The binder covers a surface of strands, loops and helical turns on an EthD domain-containing protein from Betaproteobacteria. The patch is rich in arginines, with aromatic, aliphatic and a few acidic side chains among them.

Target sequence: MIFMSQSGLTDPGREGDWDLWYLEHLRVMVSVDGVDSAQRFKTSSPGYSPSLAMYSMRSAAVFQDPYYLSIRGLGEFLPLIDRRHYHRNLFAGLDSAPAVAADEILLVWDAAAPRESPGVAFSWLEAVAIDRSTPYRGVAVVTATQARELALAGGIARYVPASAVFHKAPPAAP

The starting binder, a 69-residue minibinder with three helices: SGEEEVKPAQEEAMFEDLSARTLRALIRRVERMKARAGDDEKLRATIDDLLEFARRKLRYAEAYEARKQ

This is the structural model for those sequences.
Amino acid sequence: MIFMSQSGLTDPGREGDWDLWYLEHLRVMVSVDGVDSAQRFKTSSPGYSPSLAMYSMRSAAVFQDPYYLSIRGLGEFLPLIDRRHYHRNLFAGLDSAPAVAADEILLVWDAAAPRESPGVAFSWLEAVAIDRSTPYRGVAVVTATQARELALAGGIARYVPASAVFHKAPPAAP
Amino acid sequence: SGEEEVKPAQEEAMFEDLSARTLRALIRRVERMKARAGDDEKLRATIDDLLEFARRKLRYAEAYEARKQ
């Protein structure tokens, strides 16, 4: 399953501090049992939240884990978040989040039902827990060149990687 | 002070995974808090922000419940 946390700041002057905080938060998130990867993205696409964090998550049971509950959320940045952009969704449809390289773009398409866009094969996810702010979300990974050249359908966001992919570290030796 | 401290994680979870019925009940309670705020403009603005957030969550919950019936 794929967990996505979307947000935005009320104060653009704090974005540098926010980005640093988010890098550490992604590392903490992959320390949670059942969270196998994390990556963060940014967009200026209209109708979408400026920040998106995407996680590979084994099941909804993670949200009831006491350790997860102790470290979840936006911490000290919560007062600075524009709640109009704050959405959290658990999606079914893929076992793992696609890894997005530095020269690639994550395409995101919120829709009432799965749809097609010429030249791009979307994987369609269903929102199954938390907000369910969209019924379906299409995801695709394209090169930055393709993202510039494709005639995309209206309502597709271009999310640029804001971090490398973080993976769960192997267990430490005893 | 006797004010209840809402921890960041608790504030974020306040309106998550709730049914439309539960969200309507919470919104009515928050609306009563606003009615009791008097002329405290900062408190009223804070409550209005929470109401906007809760009403958006309610629209999502209503749409989901309609699809599953």
């Amino acid at each position: 399953m794929i967990f996505m946390s979307q947000s935005g700041l009320t104060d653009p002057g704090r974005e540098g501090d926010w980005d640093l905080w988010y890098l550490e938060h992604l590392r903490v998130m992959v320390s949670v049992d059942g969270v196998d990867s994390a990556q963060r993205f940014k967009t200026s696409s209209p109708g979408y939240s400026p920040s998106l964090a995407m996680y590979s998550m084994r099941s909804a049971a993670v949200f009831q884990d006491p350790y997860y509950l102790s470290i979840r959320g936006l911490g000290e940045f919560l007062p600075l978040i524009d709640r109009r952009h704050y959405h959290r969704n658990l999606f079914a449809g893929l076992d793992s989040a696609p890894a997005v390289a530095a020269d690639e773009i994550l395409l995101v398409w919120d829709a009432a039902a799965p749809r097609e866009s010429p030249g791009v094969a979307f994987s369609w996810l269903e929102a199954v827990a938390i907000d369910r702010s969209t019924p379906y979300r299409g995801v695709a990974v394209v090169t930055a060149t393709q993202a510039r050249e494709l005639a995309l359908a209206g309502g597709i966001a271009r999310y640029v990687p804001a971090s490398a992919v973080f993976h769960k570290a192997p267990p430490a030796a005893p | 002070s006797g004010e209840e401290e809402v921890k960041p994680a608790q504030e974020e979870a306040m309106f998550e995974d709730l049914s439309a019925r539960t969200l309507r009940a919470l919104i009515r309670r928050v609306e009563r808090m606003k009615a009791r705020a008097g002329d405290d403009e900062k408190l009223r603005a804070t409550i209005d922000d929470l109401l906007e957030f809760a009403r958006r969550k309610l629209r999502y919950a209503e749409a989901y419940e309609a699809r599953k019936q």

The binder's first helix and the loop after it bring acidic side chains to target Arg72, Arg83, Arg88 and Arg132. Its third helix runs from target Arg83, past Tyr86 and His87, to Pro135. All structures and effects described here come from computation, and none was measured in an experiment.

## Design 1: positions 52 and 57

Glu52Gln and Lys57Tyr, both in the binder's third helix, are predicted to weaken binding relative to the starting design. Glu52 has no lasting contact with the target, while Lys57 lies against target Asp131 and forms a salt bridge with it. Tyrosine cannot supply that positive charge, a plausible cause of the loss. The variant cannot be placed reliably on the target, so its own contacts are unknown.

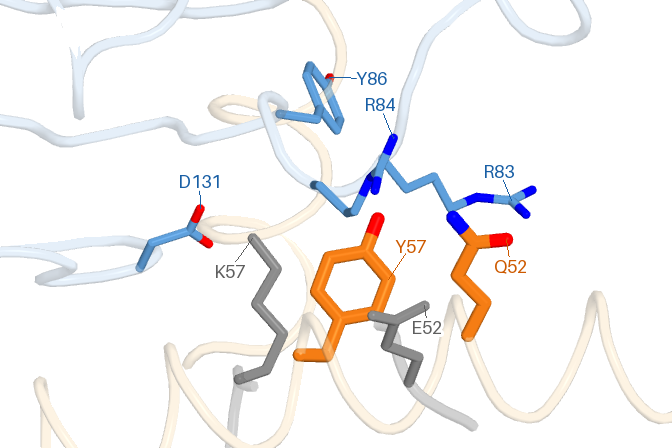
Lys57Tyr and Glu52Gln laid onto the earlier pose near target Arg83, Arg84, Tyr86 and Asp131, with old side chains gray, new ones orange and target residues blue. Here and below, any dashes link polar atoms that lie close in one sampled model; the text goes by what most predictions agree on, which may be fewer bonds.

## Design 2: positions 16, 52 and 56

With Glu16Ser in the loop and Glu52Gln and Arg56Lys in the third helix, the design ranks worse. Binder Glu16 pairs with target Arg72 and Arg88, and binder Arg56 hydrogen-bonds to the backbone of target Arg83 while resting on Arg84. Serine is short and neutral, and lysine keeps the charge but lacks arginine's broad hydrogen-bonding group. Either change could matter, though no dependable pose emerges. The starting design remains the running best.

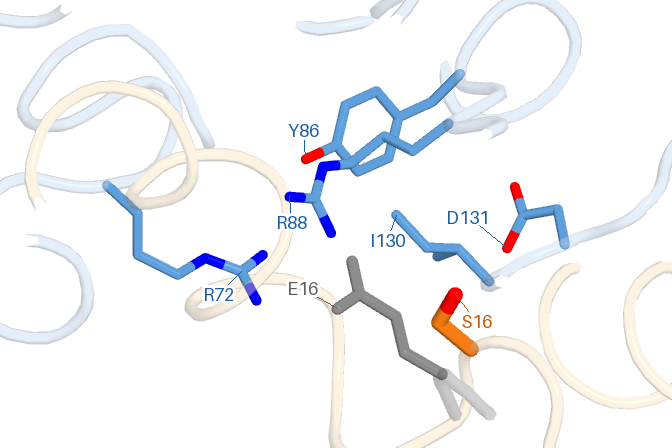
Glu16Ser overlaid on the earlier pose, with target Arg72, Arg88 and Ile130.

## Design 3: positions 9 and 10

Ala9Ser and Gln10Glu, in the first helix, increase predicted affinity. Ala9 only grazes target Leu69 and Arg72, whereas Ser9 settles against Arg72. Position 10 has no stable partner before or after, although added negative charge may suit so basic a surface. Their contributions cannot be separated, and both mutations are carried forward.

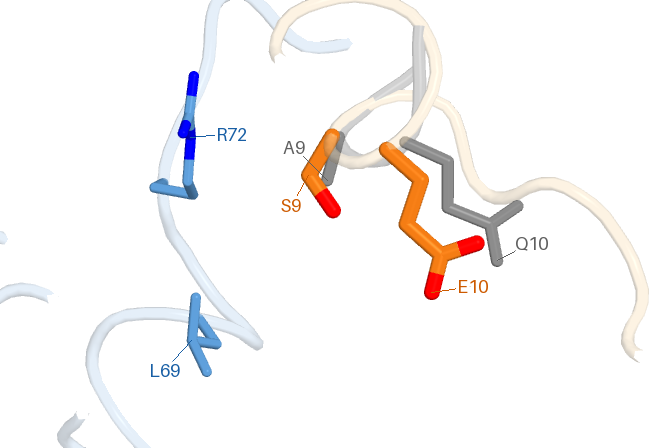
Ala9Ser and Gln10Glu, with target Leu69 and Arg72.

## Design 4: positions 35 and 60

Ala35Lys in the second helix and Tyr60Asp in the third make predicted binding much weaker. Ala35 has no regular contact, but Tyr60 hydrogen-bonds to target His87 and lies against both it and Ser133. Aspartate is too small to fill the ring's space, which may be costly in this binding arrangement. The variant's placement is uncertain, and design 3 stays the running best.

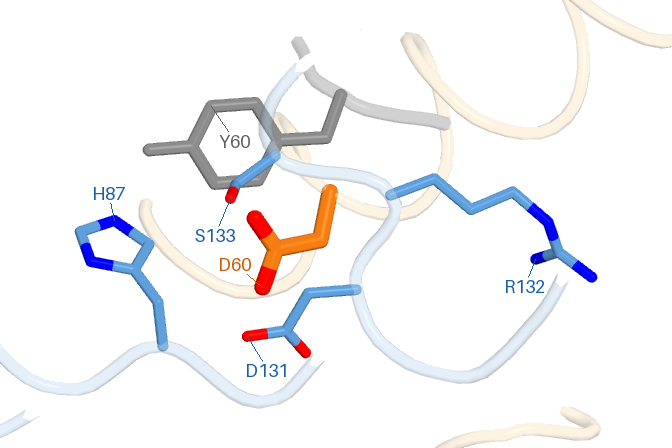
Tyr60Asp superimposed on the earlier pose, beside target His87 and Ser133.

## Design 5: positions 46 and 60

Pairing Thr46Ile with Tyr60Asp, both in the third helix, gives a design that ranks far worse. Thr46 holds no target residue steadily, and the variant has no trustworthy pose. With a different companion mutation and the same result, suspicion falls on removing the ring from target His87.

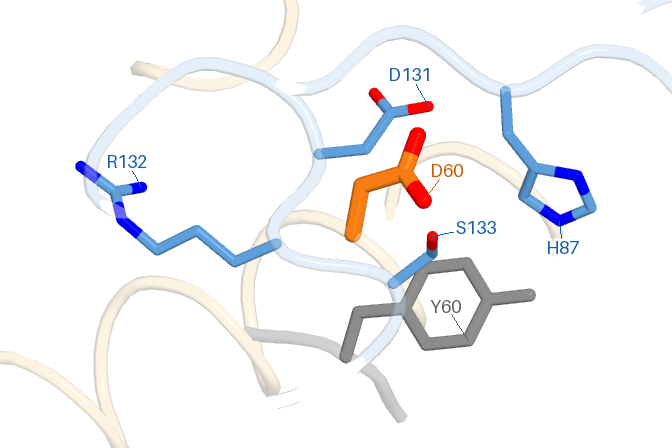
Tyr60Asp on the earlier pose, among target His87, Asp131, Arg132 and Ser133.

## Design 6: positions 60 and 68

Predicted affinity decreases sharply with Tyr60Asp and Lys68Gln. Lys68, at the end of the third helix, forms a salt bridge with target Glu126 that neutral glutamine cannot keep. The helix thus presumably gives up two attachment points, although the new contacts cannot be determined.

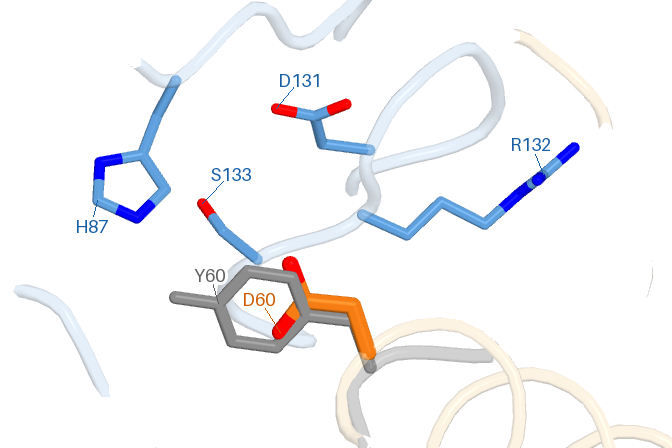
Tyr60Asp set into the earlier pose, near target His87 and Asp131 to Ser133.

## Design 7: positions 39, 60 and 68

The combination of Asp39Asn, Tyr60Asp and Lys68Gln is predicted to bind far worse than the running best. Asp39 sits in the loop between the second and third helices, with no consistent target partner. Neutralizing it does not rescue the other two mutations, and again the binder finds no convincing position.

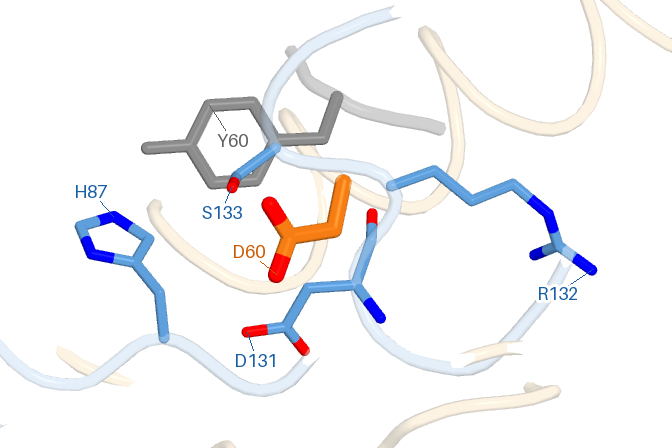
Tyr60Asp overlaid on the earlier pose, with target His87, Arg132 and Ser133.

## Design 8: positions 13, 60 and 64

Ala13Trp in the first helix, with Tyr60His and Tyr64Glu in the third, is predicted to weaken binding greatly. Ala13 just brushes target Arg72, Tyr60 engages target His87, and Tyr64 leans on target Arg132. Tryptophan may be too bulky, histidine has less reach than tyrosine, and glutamate offers arginine a charge but no flat ring. With three changes and an unresolved pose, none can be singled out.

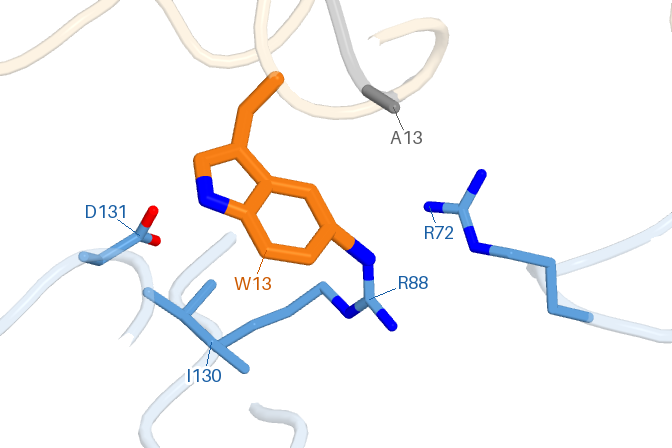
Ala13Trp, with target Arg72, Arg88, Ile130 and Asp131.

## Design 9: positions 12, 53 and 67

Glu12Gln in the first helix, together with Phe53Ser and Arg67Ile in the third, ranks far worse. In the running best, Glu12 forms a salt bridge with target Arg72 and hydrogen-bonds to target Tyr86 and the Leu74 backbone. Binder Phe53 covers target Arg83 and Tyr86, and binder Arg67 touches target Pro135. No reliable complex is modelled, but losing both a charge and a large nonpolar surface could explain the drop.

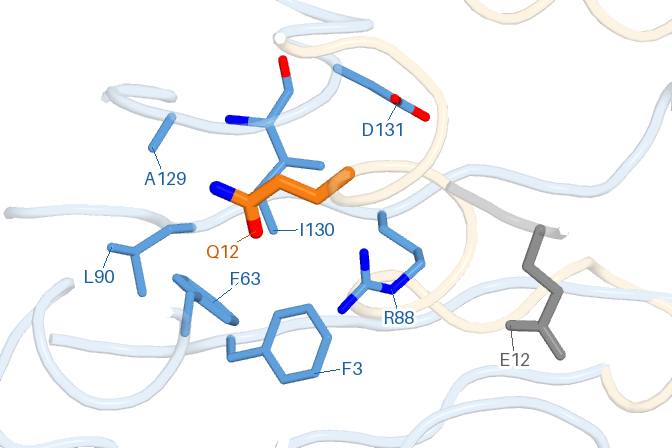
Glu12Gln laid onto the earlier pose, with target residues including Arg88, Ala129, Ile130 and Asp131.

## Design 10: positions 53 and 57

With Phe53Trp and Lys57Asp, one turn apart in the third helix, predicted binding is far weaker. In the running best, Lys57 pairs with target Asp131 and also hydrogen-bonds to the backbone of target Tyr86. Aspartate would face a like charge there, and tryptophan may not fit where Phe53 meets target Arg83 and Tyr86. Both are inferences, since the variant's pose is in doubt.

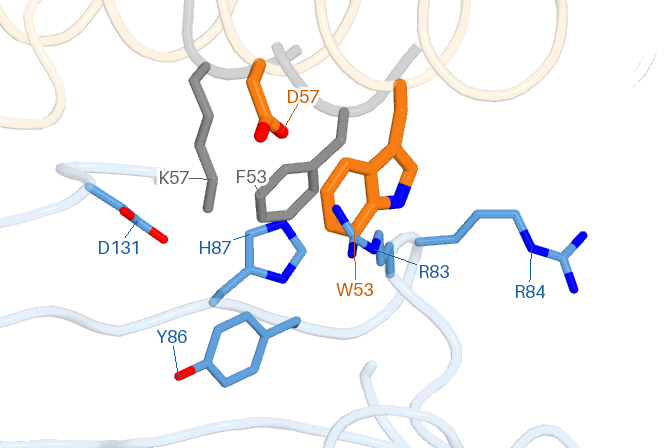
Phe53Trp and Lys57Asp on the earlier pose, near target Arg83, Tyr86 and Asp131.

## Design 11: positions 12, 56 and 67

Glu12Arg, Arg56Asn and Arg67Gln bring a large decrease in predicted affinity. Arginine at position 12 would put a positive charge beside target Arg72. In the third helix, the shorter amides may fall short of the target's Arg83 backbone and Pro135, which the two arginines reach. The variant cannot be positioned well enough to check either idea.

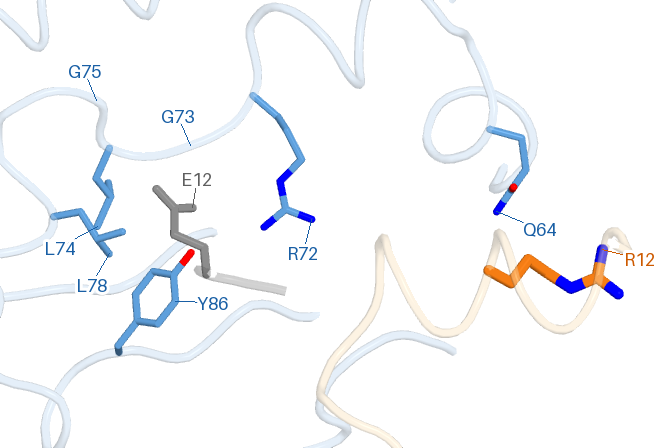
Glu12Arg superimposed on the earlier pose, with target Arg72, Leu74, Leu78 and Tyr86.

## Design 12: positions 12, 16 and 17

A design carrying Glu12Tyr, Glu16Phe and Asp17Asn is predicted to bind much worse. These acids of the first helix and loop form salt bridges with target Arg72, Arg88 and Arg132, and Asp17 also hydrogen-bonds to the backbone of target Ile130. Aromatic rings can stack on arginines, but no credible pose appears here, and removing three complementary charges probably costs too much. Design 3 is still the running best.

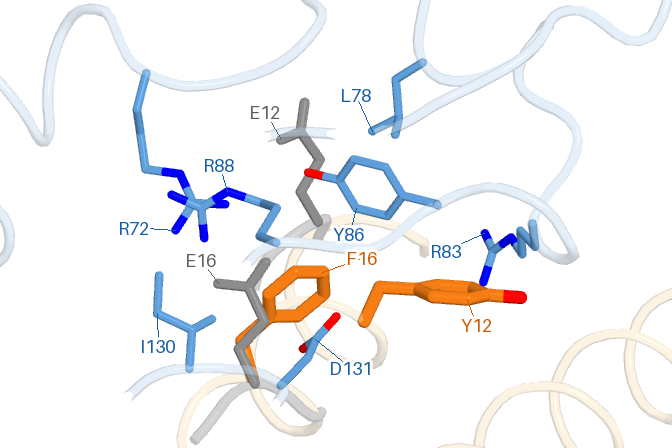
Glu16Phe and Glu12Tyr overlaid on the earlier pose, with target Arg72, Tyr86, Arg88 and Ile130.

## Design 13: positions 19, 22 and 60

Ser19Asn in the loop, Thr22Gln in the second helix and Tyr60Asp in the third give a design that ranks far better. Positions 19 and 22 have no persistent target contact before or after. Asp60 still touches target Ser133 but loses the tyrosine's hold on His87.

The whole binder shifts, however. Its Glu10 gains a salt bridge with target Arg83, and its Met14 lays a flexible nonpolar side chain on target Leu78 and Tyr86. In exchange, binder Glu12 loses its salt bridge with target Arg72, its contact with Gly73 and its hydrogen bond to the Leu74 backbone.

Every earlier design with Tyr60Asp ranks far worse, so Asn19, Gln22 or both may favor the new arrangement, though their contacts do not show how. All three mutations pass into the running best.

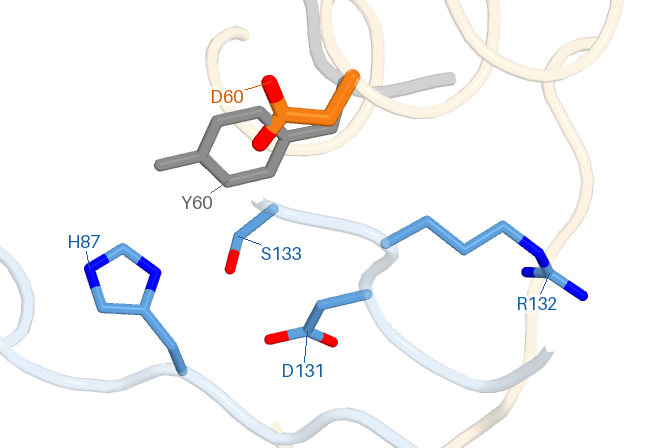
Tyr60Asp, with target His87, Asp131, Arg132 and Ser133.

## Design 14: positions 23 and 46

Leu23Val in the second helix and Thr46Ile in the third are predicted to weaken binding substantially. Leu23 has no regular target partner and Thr46 only skims target Arg83, so contacts do not explain the result. The changes might disturb the binder's own helix packing. The variant has no clear pose, and neither mutation is kept.

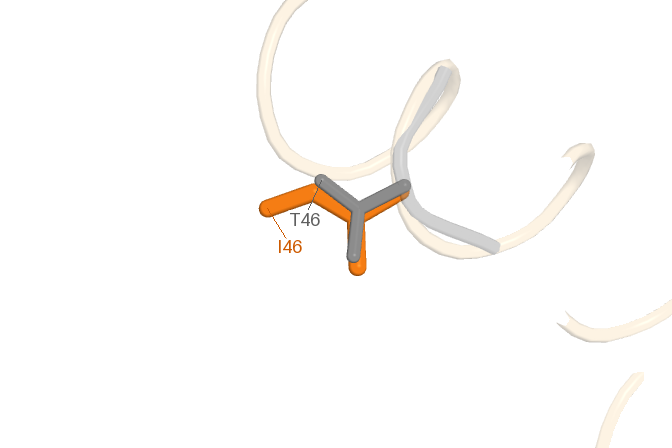
Thr46Ile laid onto the earlier pose, with no target residue close enough to draw.

## Design 15: positions 33 and 60

With Met33Gln in the second helix and Asp60Tyr in the third, predicted binding is stronger. Neither residue at position 33 engages the target steadily. Where Asp60 reaches only target Ser133, the restored tyrosine spreads over His87, Arg132 and Ser133. Nearby, binder Lys57 gains packing against target Asp131, and binder Arg56 trades a hydrogen bond to the backbone of target Arg84 for packing on that residue. The broad ring is the likelier source of the gain, although it is not tested alone. Both mutations are kept.

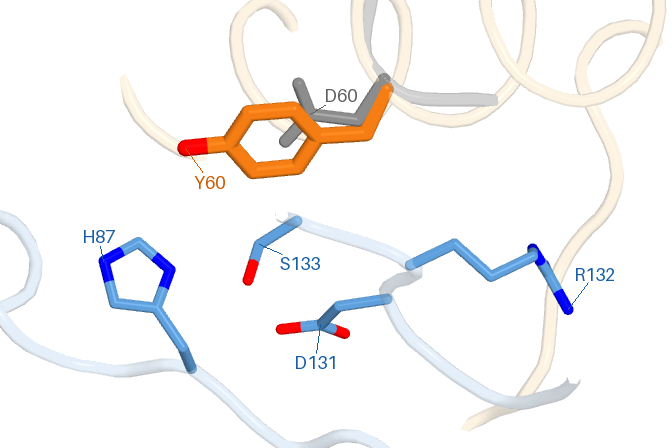
Asp60Tyr, with target His87, Asp131, Arg132 and Ser133.

## What the target wants

Design 15 is the overall best and ranks far better than the start. It carries Ala9Ser, Gln10Glu, Ser19Asn, Thr22Gln and Met33Gln, and its interface is predicted with confidence.

Final sequence: SGEEEVKPSEEEAMFEDLNARQLRALIRRVERQKARAGDDEKLRATIDDLLEFARRKLRYAEAYEARKQ

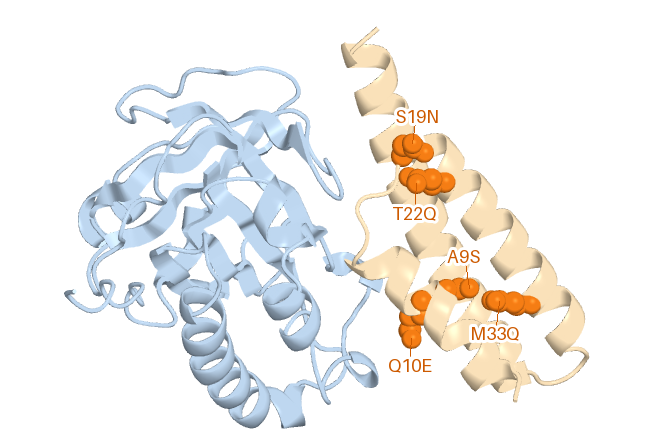
The whole final complex, with the target pale blue, the binder pale orange and side chains that differ from the start as orange spheres.

The predictions favor acids facing the target's arginines: binder Glu10 and Asp49 at Arg83, Glu16 at Arg72, and Asp17 at Arg132. Among these charges they favor a nonpolar cluster, with binder Met14, Phe15 and Phe53 gathered around target Tyr86.

Along the third helix, the favored pattern is aromatic rings and long basic side chains. Binder Tyr60 covers target His87 and Ser133 and shares target Arg132 with binder Tyr64. Binder Lys57 and Lys68 pair with target Asp131 and Glu126, while binder Arg56 and Arg67 reach the target's Arg83 backbone and Pro135.

The predictions argue against stripping acids from the first helix and loop, removing the positive charge opposite target Asp131, or replacing the third helix's aromatic residues, although these lessons all rest on combined mutations. Aspartate at position 60 is tolerated only alongside Asn19 and Gln22, in a shifted pose, and even then the design that restores tyrosine ranks better. Positions with little or no target contact also deserve care, since changing them can accompany large swings in predicted binding.